User: A methionine on a loop of CheX, a chemotaxis protein from Pirellulaceae, lies against both the framework and CDR3 of a nanobody. I want to understand the site around it.

Target: MQVEYINPFIRSTLVTFDTMLGCTIKRDKLCMADQVSDKYEISGVIGLSGRAQGSVVVSLSREVAIQGAAAMLMMEPSEFDGLNEDVIDAVGEIANMVAGSAKAELEELNLSISLPNVVLGHPPDIRFPSQVKPIAVTFACPWGPMALKVGFTPVHAMI

Starting nanobody: QVKLEESGGGLVQAGRSLRLSCAASEHIFNIVTEGWFRQAPGKERESVAVILGDGDRKSYADSVKGRFTISRDNAKKTLYLQMNSLKPEDTAVYYCAARFSSPGSSSSWGQGTQVTVSS

Predicted structure:
């Protein structure tokens, strides 16, 4: 995946946190796909298909997930008992919005996004096509650690 | 700015039902969340029931599960709270509220409607 293709997902993540959660975040570090990290406790996974295929993974620390759910649902963080079903649903919506908004900037790829798959614990080890190296981005978030991992490649249709 | 207006509150005897309505005065926004909240005398405001707008996913406070039902009529742009088997501890001012997707995020709250449940 060319590095420029992650920019719509970075912008989408910034916009999603601002407009849905009222949270200003900033891009921090761009890196290659990282090892499993114990900083992240919940991830939203979206599949991409169309003229390209691959995946988007939004990985959140426990505090980011709970604070994000509280903001989204208009509740206090103390109303959540850990990563309960409401938090899981909120993380799924965050991932859905990140992928959906980025899809709108990539019209030439005619992308479809999957329903979000929410994974508790360490971020899933997602395999990408062998010629594509996933790109990871961390963000400075007032609520704690969070990251975005994206990998996809154009699909050449053969008749 | 969207104005939200509650109706349907009042005085009722325990065991009876009420239905609250919430009407938006103007525009349809990109709704992130909409729901009902309540504040009893001397207590902090609490969530009663919410809809996460995209998935039609609903969350209820434990104290109202099985008795209250939140619903939305998209054609009428109206949010409802059906309150069955009312108890004196349900006595509160009930507010409808919505959170919208916008720069810096935004929310709107109604002025509230009193629900009083007598023994």
């Amino acid at each position: 995946m060319q590095v420029e293709y992650i920019n719509p997902f970075i912008r989408s993540t910034l916009v999603t946190f601002d407009t849905m959660l009222g949270c200003t975040i900033k891009r921090d570090k761009l890196c290659m796909a990282d090892q499993v990290s114990d900083k992240y406790e919940i991830s939203g996974v979206i599949g991409l298909s169309g003229r390209a295929q691959g995946s988007v993974v939004v990985s959140l620390s426990r505090e980011v997930a709970i604070q994000g759910a509280a903001a989204m649902l208009m509740m206090e963080p103390s109303e959540f008992d850990g990563l309960n079903e409401d938090v899981i649903d909120a993380v799924g919506e965050i991932a859905n919005m990140v992928a959906g908004s980025a899809k709108a900037e990539l019209e030439e790829l005619n992308l479809s996004i999957s329903l979000p798959n929410v994974v508790l614990g360490h971020p899933p080890d997602i395999r990408f096509p062998s010629q594509v190296k996933p790109i990871a981005v961390t963000f400075a978030c007032p609520w704690g650690p969070m990251a975005l991992k994206v990998g996809f490649t154009p699909v050449h249709a053969m008749i | 700015q969207v104005k939200l207006e509650e109706s349907g509150g009042g005085l009722v005897q325990a065991g009876r039902s009420l239905r609250l309505s919430c009407a938006a005065s103007e525009h349809i926004f990109n709704i992130v969340t909409e729901g009902w909240f309540r504040q009893a005398p001397g207590k902090e405001r609490e969530s009663v029931a919410v809809i996460l707008g995209d998935g039609d996913r609903k969350s209820y406070a434990d104290s109202v599960k099985g008795r209250f039902t939140i619903s939305r009529d998209n054609a009428k742009k109206t949010l409802y709270l059906q309150m069955n088997s009312l108890k004196p501890e349900d006595t509160a001012v009930y507010y409808c509220a919505a959170r919208f997707s916008s720069p810096g995020s935004s929310s709107s709250w109604g002025q509230g409607t009193q629900v009083t449940v007598s023994s």

Advisor: That is the target's M74, beside a largely helical surface that includes M20, M72 and E93. All structures and outcomes here are computed, not measured. Numbering runs sequentially along each chain, with no antibody scheme. Each round edits the incumbent, the best nanobody so far.

User: What do R99I and S105Y do in CDR3?

Advisor: R99 hydrogen-bonds to the target's backbone at M20, L21 and A71 and rests against A71, M72 and M74; S105 only grazes D18 through G22. The pair is predicted to impair binding severely. No reliable pose emerges. Isoleucine cannot make arginine's side-chain hydrogen bonds, though tyrosine may also contribute.

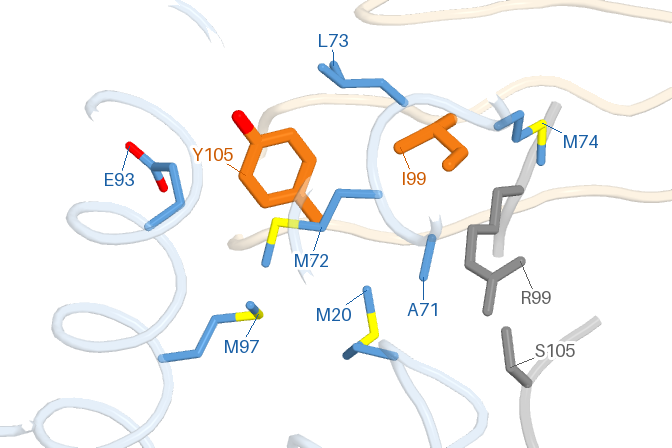
R99I and S105Y near the target's M20, A71, M72 and M74, with old side chains gray, new ones orange and target residues blue. Here and below, any dashes link polar atoms that lie close in one sampled model; the text goes by what most predictions agree on, which may be fewer bonds.

User: And F100T, next door?

Advisor: F100 just brushes the target's T19. The edit is predicted to impair binding. Threonine brushes T19 too, so contacts don't explain the loss.

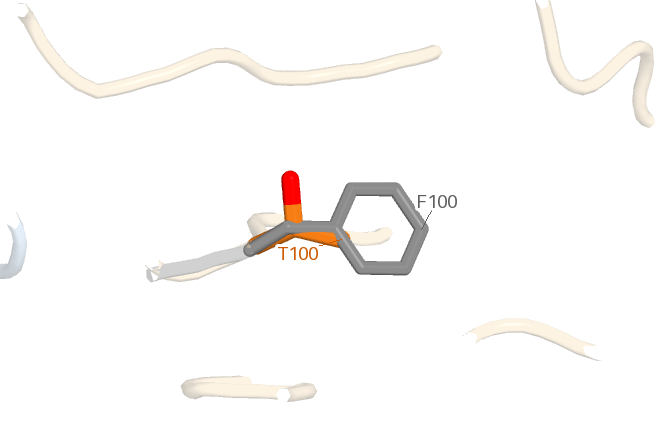
F100T, with no target residue near enough to draw.

User: What about S101F?

Advisor: S101 hydrogen-bonds to the target's T19. This is predicted to improve binding, and it enters the incumbent. The ring settles against the target's M20 and M97, and covering those greasy side chains probably outweighs the lost bond.

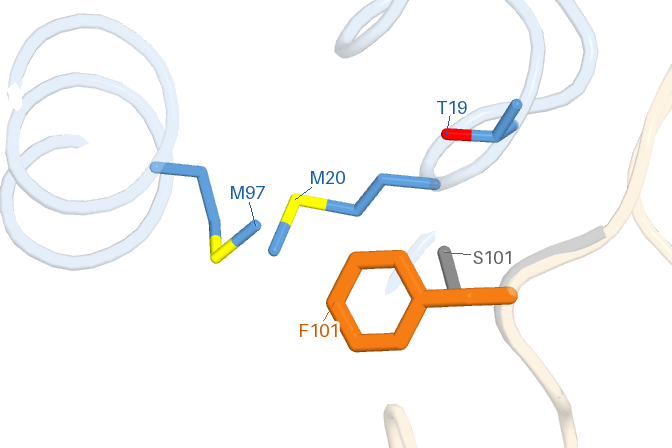
S101F with the target's T19, M20 and M97.

User: S59A with S105R?

Advisor: S59, in CDR2, hydrogen-bonds to the target's D86, and S105 now bonds backbone to backbone with D18. Together they are predicted to impair binding sharply, leaving no trustworthy pose. Either the missing hydroxyl or arginine's bulk could be responsible.

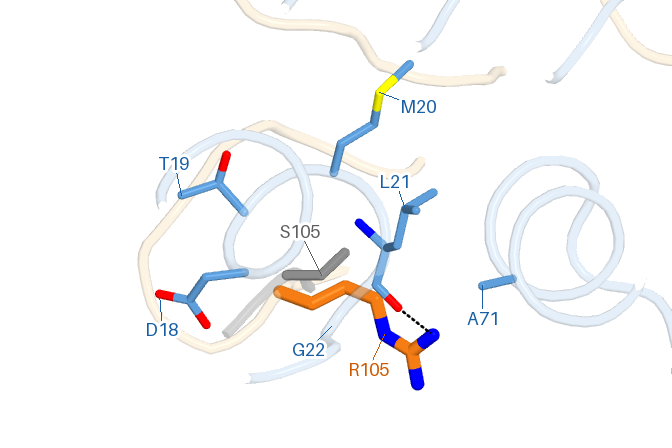
S105R with the target's D18 through G22 and A71.

User: How do P103Y and G104S fare?

Advisor: In CDR3, P103 skims the target's D18 and T19, while G104's backbone bonds to D18. They are predicted to impair binding greatly, and the nanobody cannot be placed with confidence. Proline and glycine often shape turns, so this loop may lose its geometry.

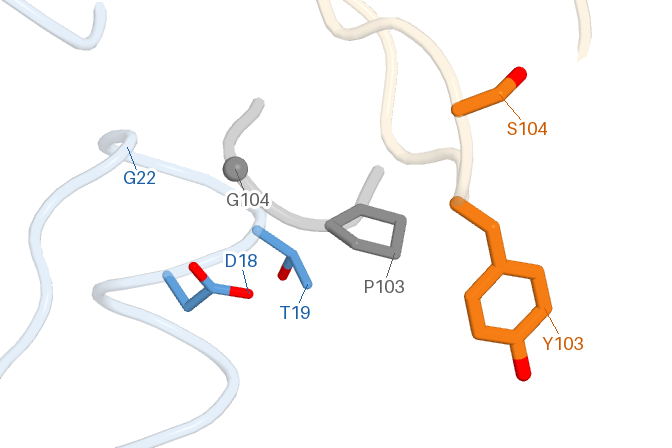
P103Y and G104S, overlaid on the earlier pose, with the target's D18, T19 and G22.

User: Suppose we take A98L and S102P.

Advisor: A98 hardly reaches the target's M74; S102 shares a backbone hydrogen bond with T19. This combination is predicted to impair binding heavily. Neither new residue holds a contact. The nanobody's V32 and F101 pick up the target's M97 and V15, but R99 loses its bond to L21 and its packing on A71 and M72. Proline lacks a backbone NH and may distort the loop, though leucine could share the blame.

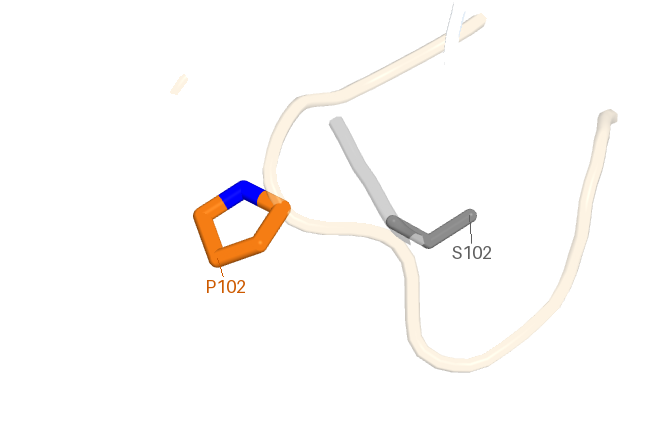
S102P, with the old binder overlaid on the new pose and no target residue near enough to draw.

User: R57N and R99F?

Advisor: R57, in CDR2, forms a salt bridge with the target's D89, having paired with E93 at the start. R99 holds its backbone bonds to M20, L21 and A71. Replacing both is predicted to impair binding drastically. No credible pose remains, plausibly because a charge pair and those hydrogen bonds vanish together.

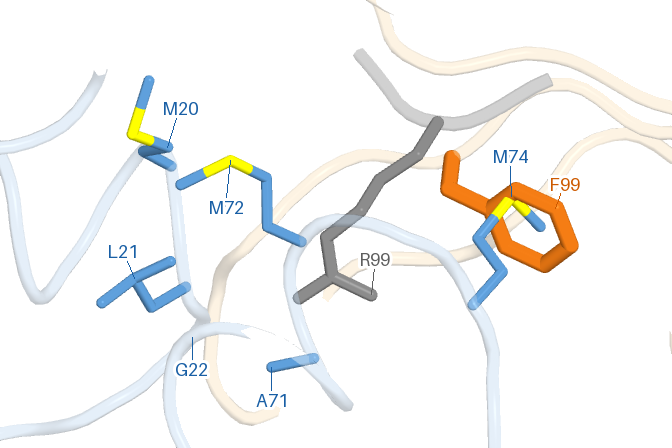
R99F, overlaid on the earlier pose, with the target's M20, L21, A71, M72 and M74.

User: What happens with L52I and S107G?

Advisor: L52, in CDR2, lies against the target's M72, L73 and E93; S107, in CDR3, grazes M74. The two are predicted to impair binding. I52 misses M72, and G107 makes no lasting contact. The nanobody's S105 gains a bond to the target's T19, but T33 slips off L73 and R99 off M72. Isoleucine's earlier branching may fit less well, though its effect isn't isolated.

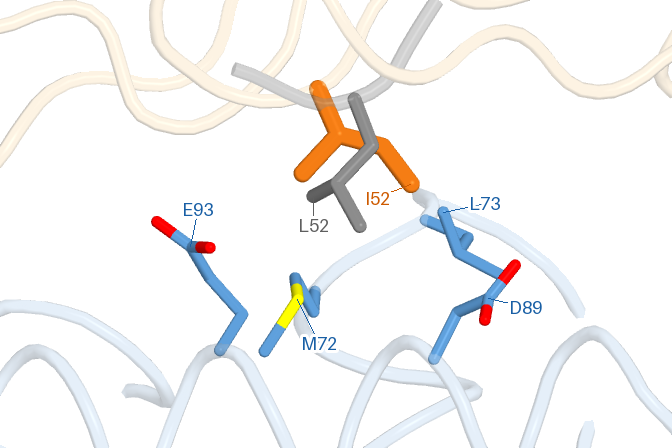
L52I with the target's M72, L73, D89 and E93.

User: And R99W with S107L?

Advisor: R99 bonds to the target's backbone, and both old residues touch M74, S107 only faintly. Again the edits are predicted to impair binding severely, with no dependable pose. Isoleucine, phenylalanine and tryptophan all lack arginine's cluster of hydrogen-bond donors, a likely common cause, although each comes with another edit.

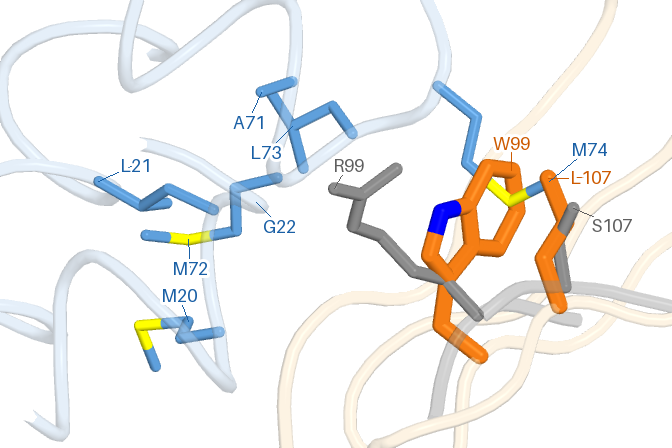
R99W and S107L, overlaid on the earlier pose, with the target's M20, L21, A71 and M74.

User: What does G104R do alone?

Advisor: G104 meets the target's D18 through its backbone. By itself, the edit is predicted to impair binding greatly. No convincing pose forms, despite arginine's charge complementing aspartate. As with serine, the turn may need glycine's small size or flexibility.

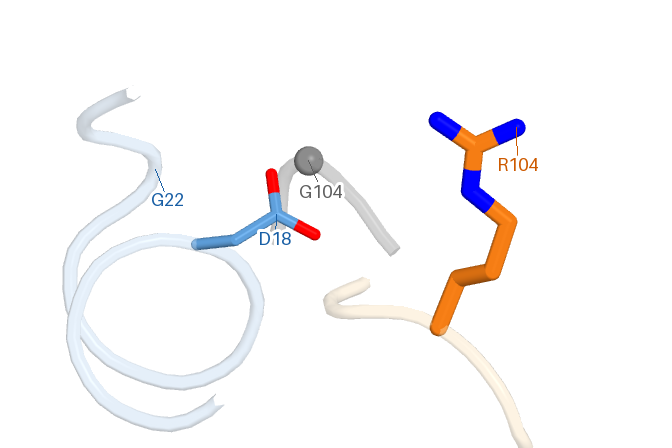
G104R, overlaid on the earlier pose, with the target's D18 and G22.

User: How about D54A and G55L in CDR2?

Advisor: Neither old residue has a stable target contact. The pair is predicted to improve binding and is carried forward. L55 lies against the target's E93, N96 and P116, its backbone bonding to E93, while A54 skims E93 and N96. The nanobody's T33 also reaches M74, and S105 bonds to the backbone of T19 and M20. Leucine probably covers unused surface, and removing an acid near E93 may help too.

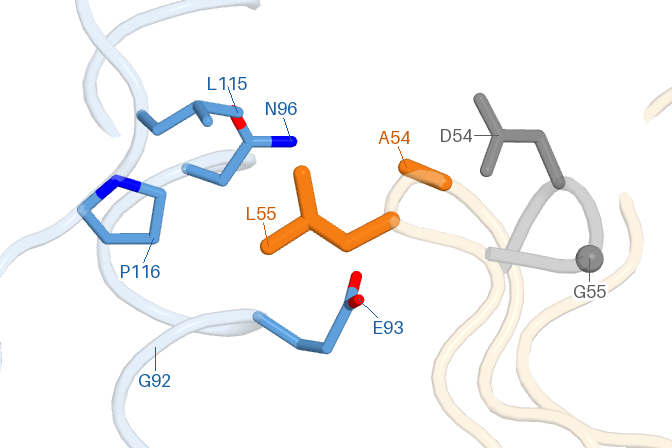
D54A and G55L, with the old binder overlaid on the new pose, near the target's E93, N96 and P116.

User: T33S and S105G?

Advisor: T33, in CDR1, bonds to the target's M72 backbone and touches L73 and M74. S105 bonds to the backbone of D18, T19 and M20. These edits are predicted to improve binding, and both join the incumbent. S33 keeps only the M72 bond and G105 only the D18 bond, while the nanobody's V32 gains packing on M72. Smaller residues may let the loops settle better, but the contacts offer little explanation.

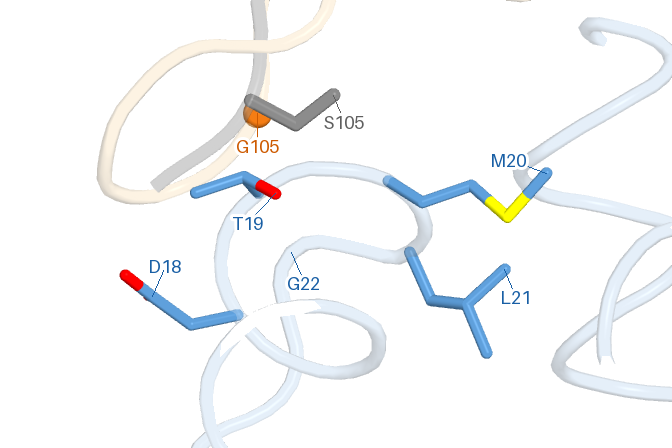
S105G with the target's D18 through G22.

User: What of S33L with G104S?

Advisor: S33 bonds to the target's M72 backbone, and G104 to D18. Changing both is predicted to impair binding markedly. The pose shifts and both bonds disappear: L33 rests on the target's L73, and S104 barely reaches T19. Some new contacts form, but the nanobody's L55 leaves E93 and N96. Losing either the hydroxyl or the glycine could explain it.

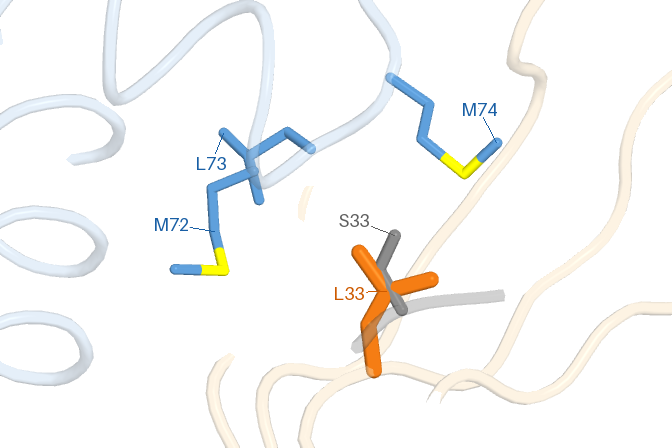
S33L with the target's M72, L73 and M74.

User: And R57K?

Advisor: R57 leans on the target's D89 and forms a salt bridge with it. Predicted binding is essentially unchanged, so the incumbent stays. Lysine keeps the packing without the bridge, suggesting that the bridge adds little or that a nearby positive charge suffices.

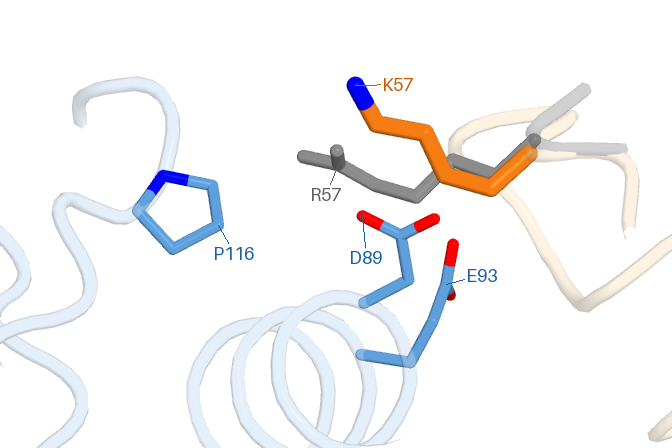
R57K with the target's D89, E93 and P116.

User: What does S33D do?

Advisor: S33 hydrogen-bonds to the target's M72 backbone. This single edit is predicted to impair binding severely, and no reliable pose survives. Serine and threonine can donate a hydrogen bond; charged aspartate cannot, and probably sits poorly beside the target's L73 and M74.

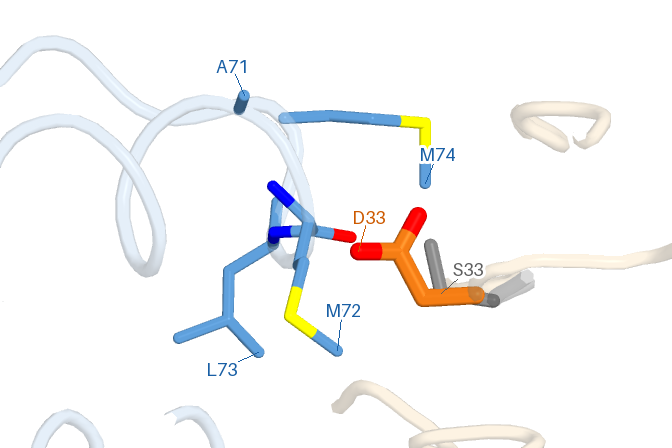
S33D, overlaid on the earlier pose, with the target's A71 through M74.

User: Which design comes out best, and what does this target want?

Advisor: The best carries T33S, D54A, G55L, S101F and S105G. It is predicted to improve binding greatly over the start, with a confidently modelled interface.

Final nanobody: QVKLEESGGGLVQAGRSLRLSCAASEHIFNIVSEGWFRQAPGKERESVAVILGALDRKSYADSVKGRFTISRDNAKKTLYLQMNSLKPEDTAVYYCAARFFSPGGSSSWGQGTQVTVSS

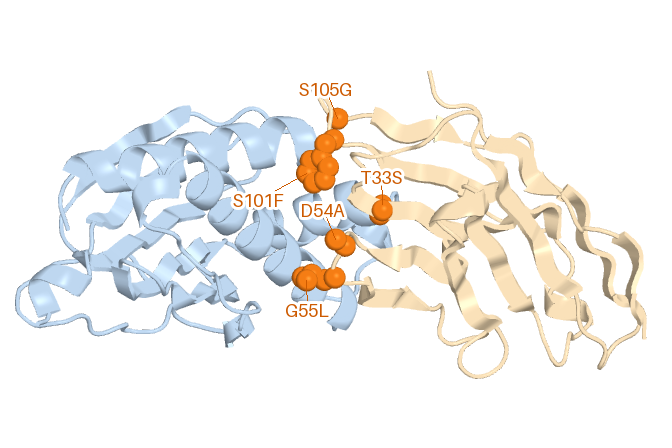
The final complex, with the target pale blue, the binder pale orange and side chains differing from the start as orange spheres.

The predictions favor nonpolar cover for this methionine-rich site: the nanobody's F101 on the target's M20 and M97, L52 on M72 and L73, and L55, alongside A54, reaching P116. Framework residues F37 and S47, never varied, meet the target's M74 and M75.

They also favor hydrogen bonds to the target's backbone, from arginine at nanobody position 99 and a small hydroxyl side chain at 33. A compact CDR3 turn, with S102, G104 and G105, follows the target's D18 and T19. Facing the target's acids, S59 bonds to D86, and arginine or lysine at 57 suits D89.

In the nanobody, the predictions argue against aspartate at 33, threonine at 100 and replacing G104. Less certainly, since these edits come in pairs, they disfavor hydrophobic replacements for R99, proline at 102 and bulk at 33 or 105.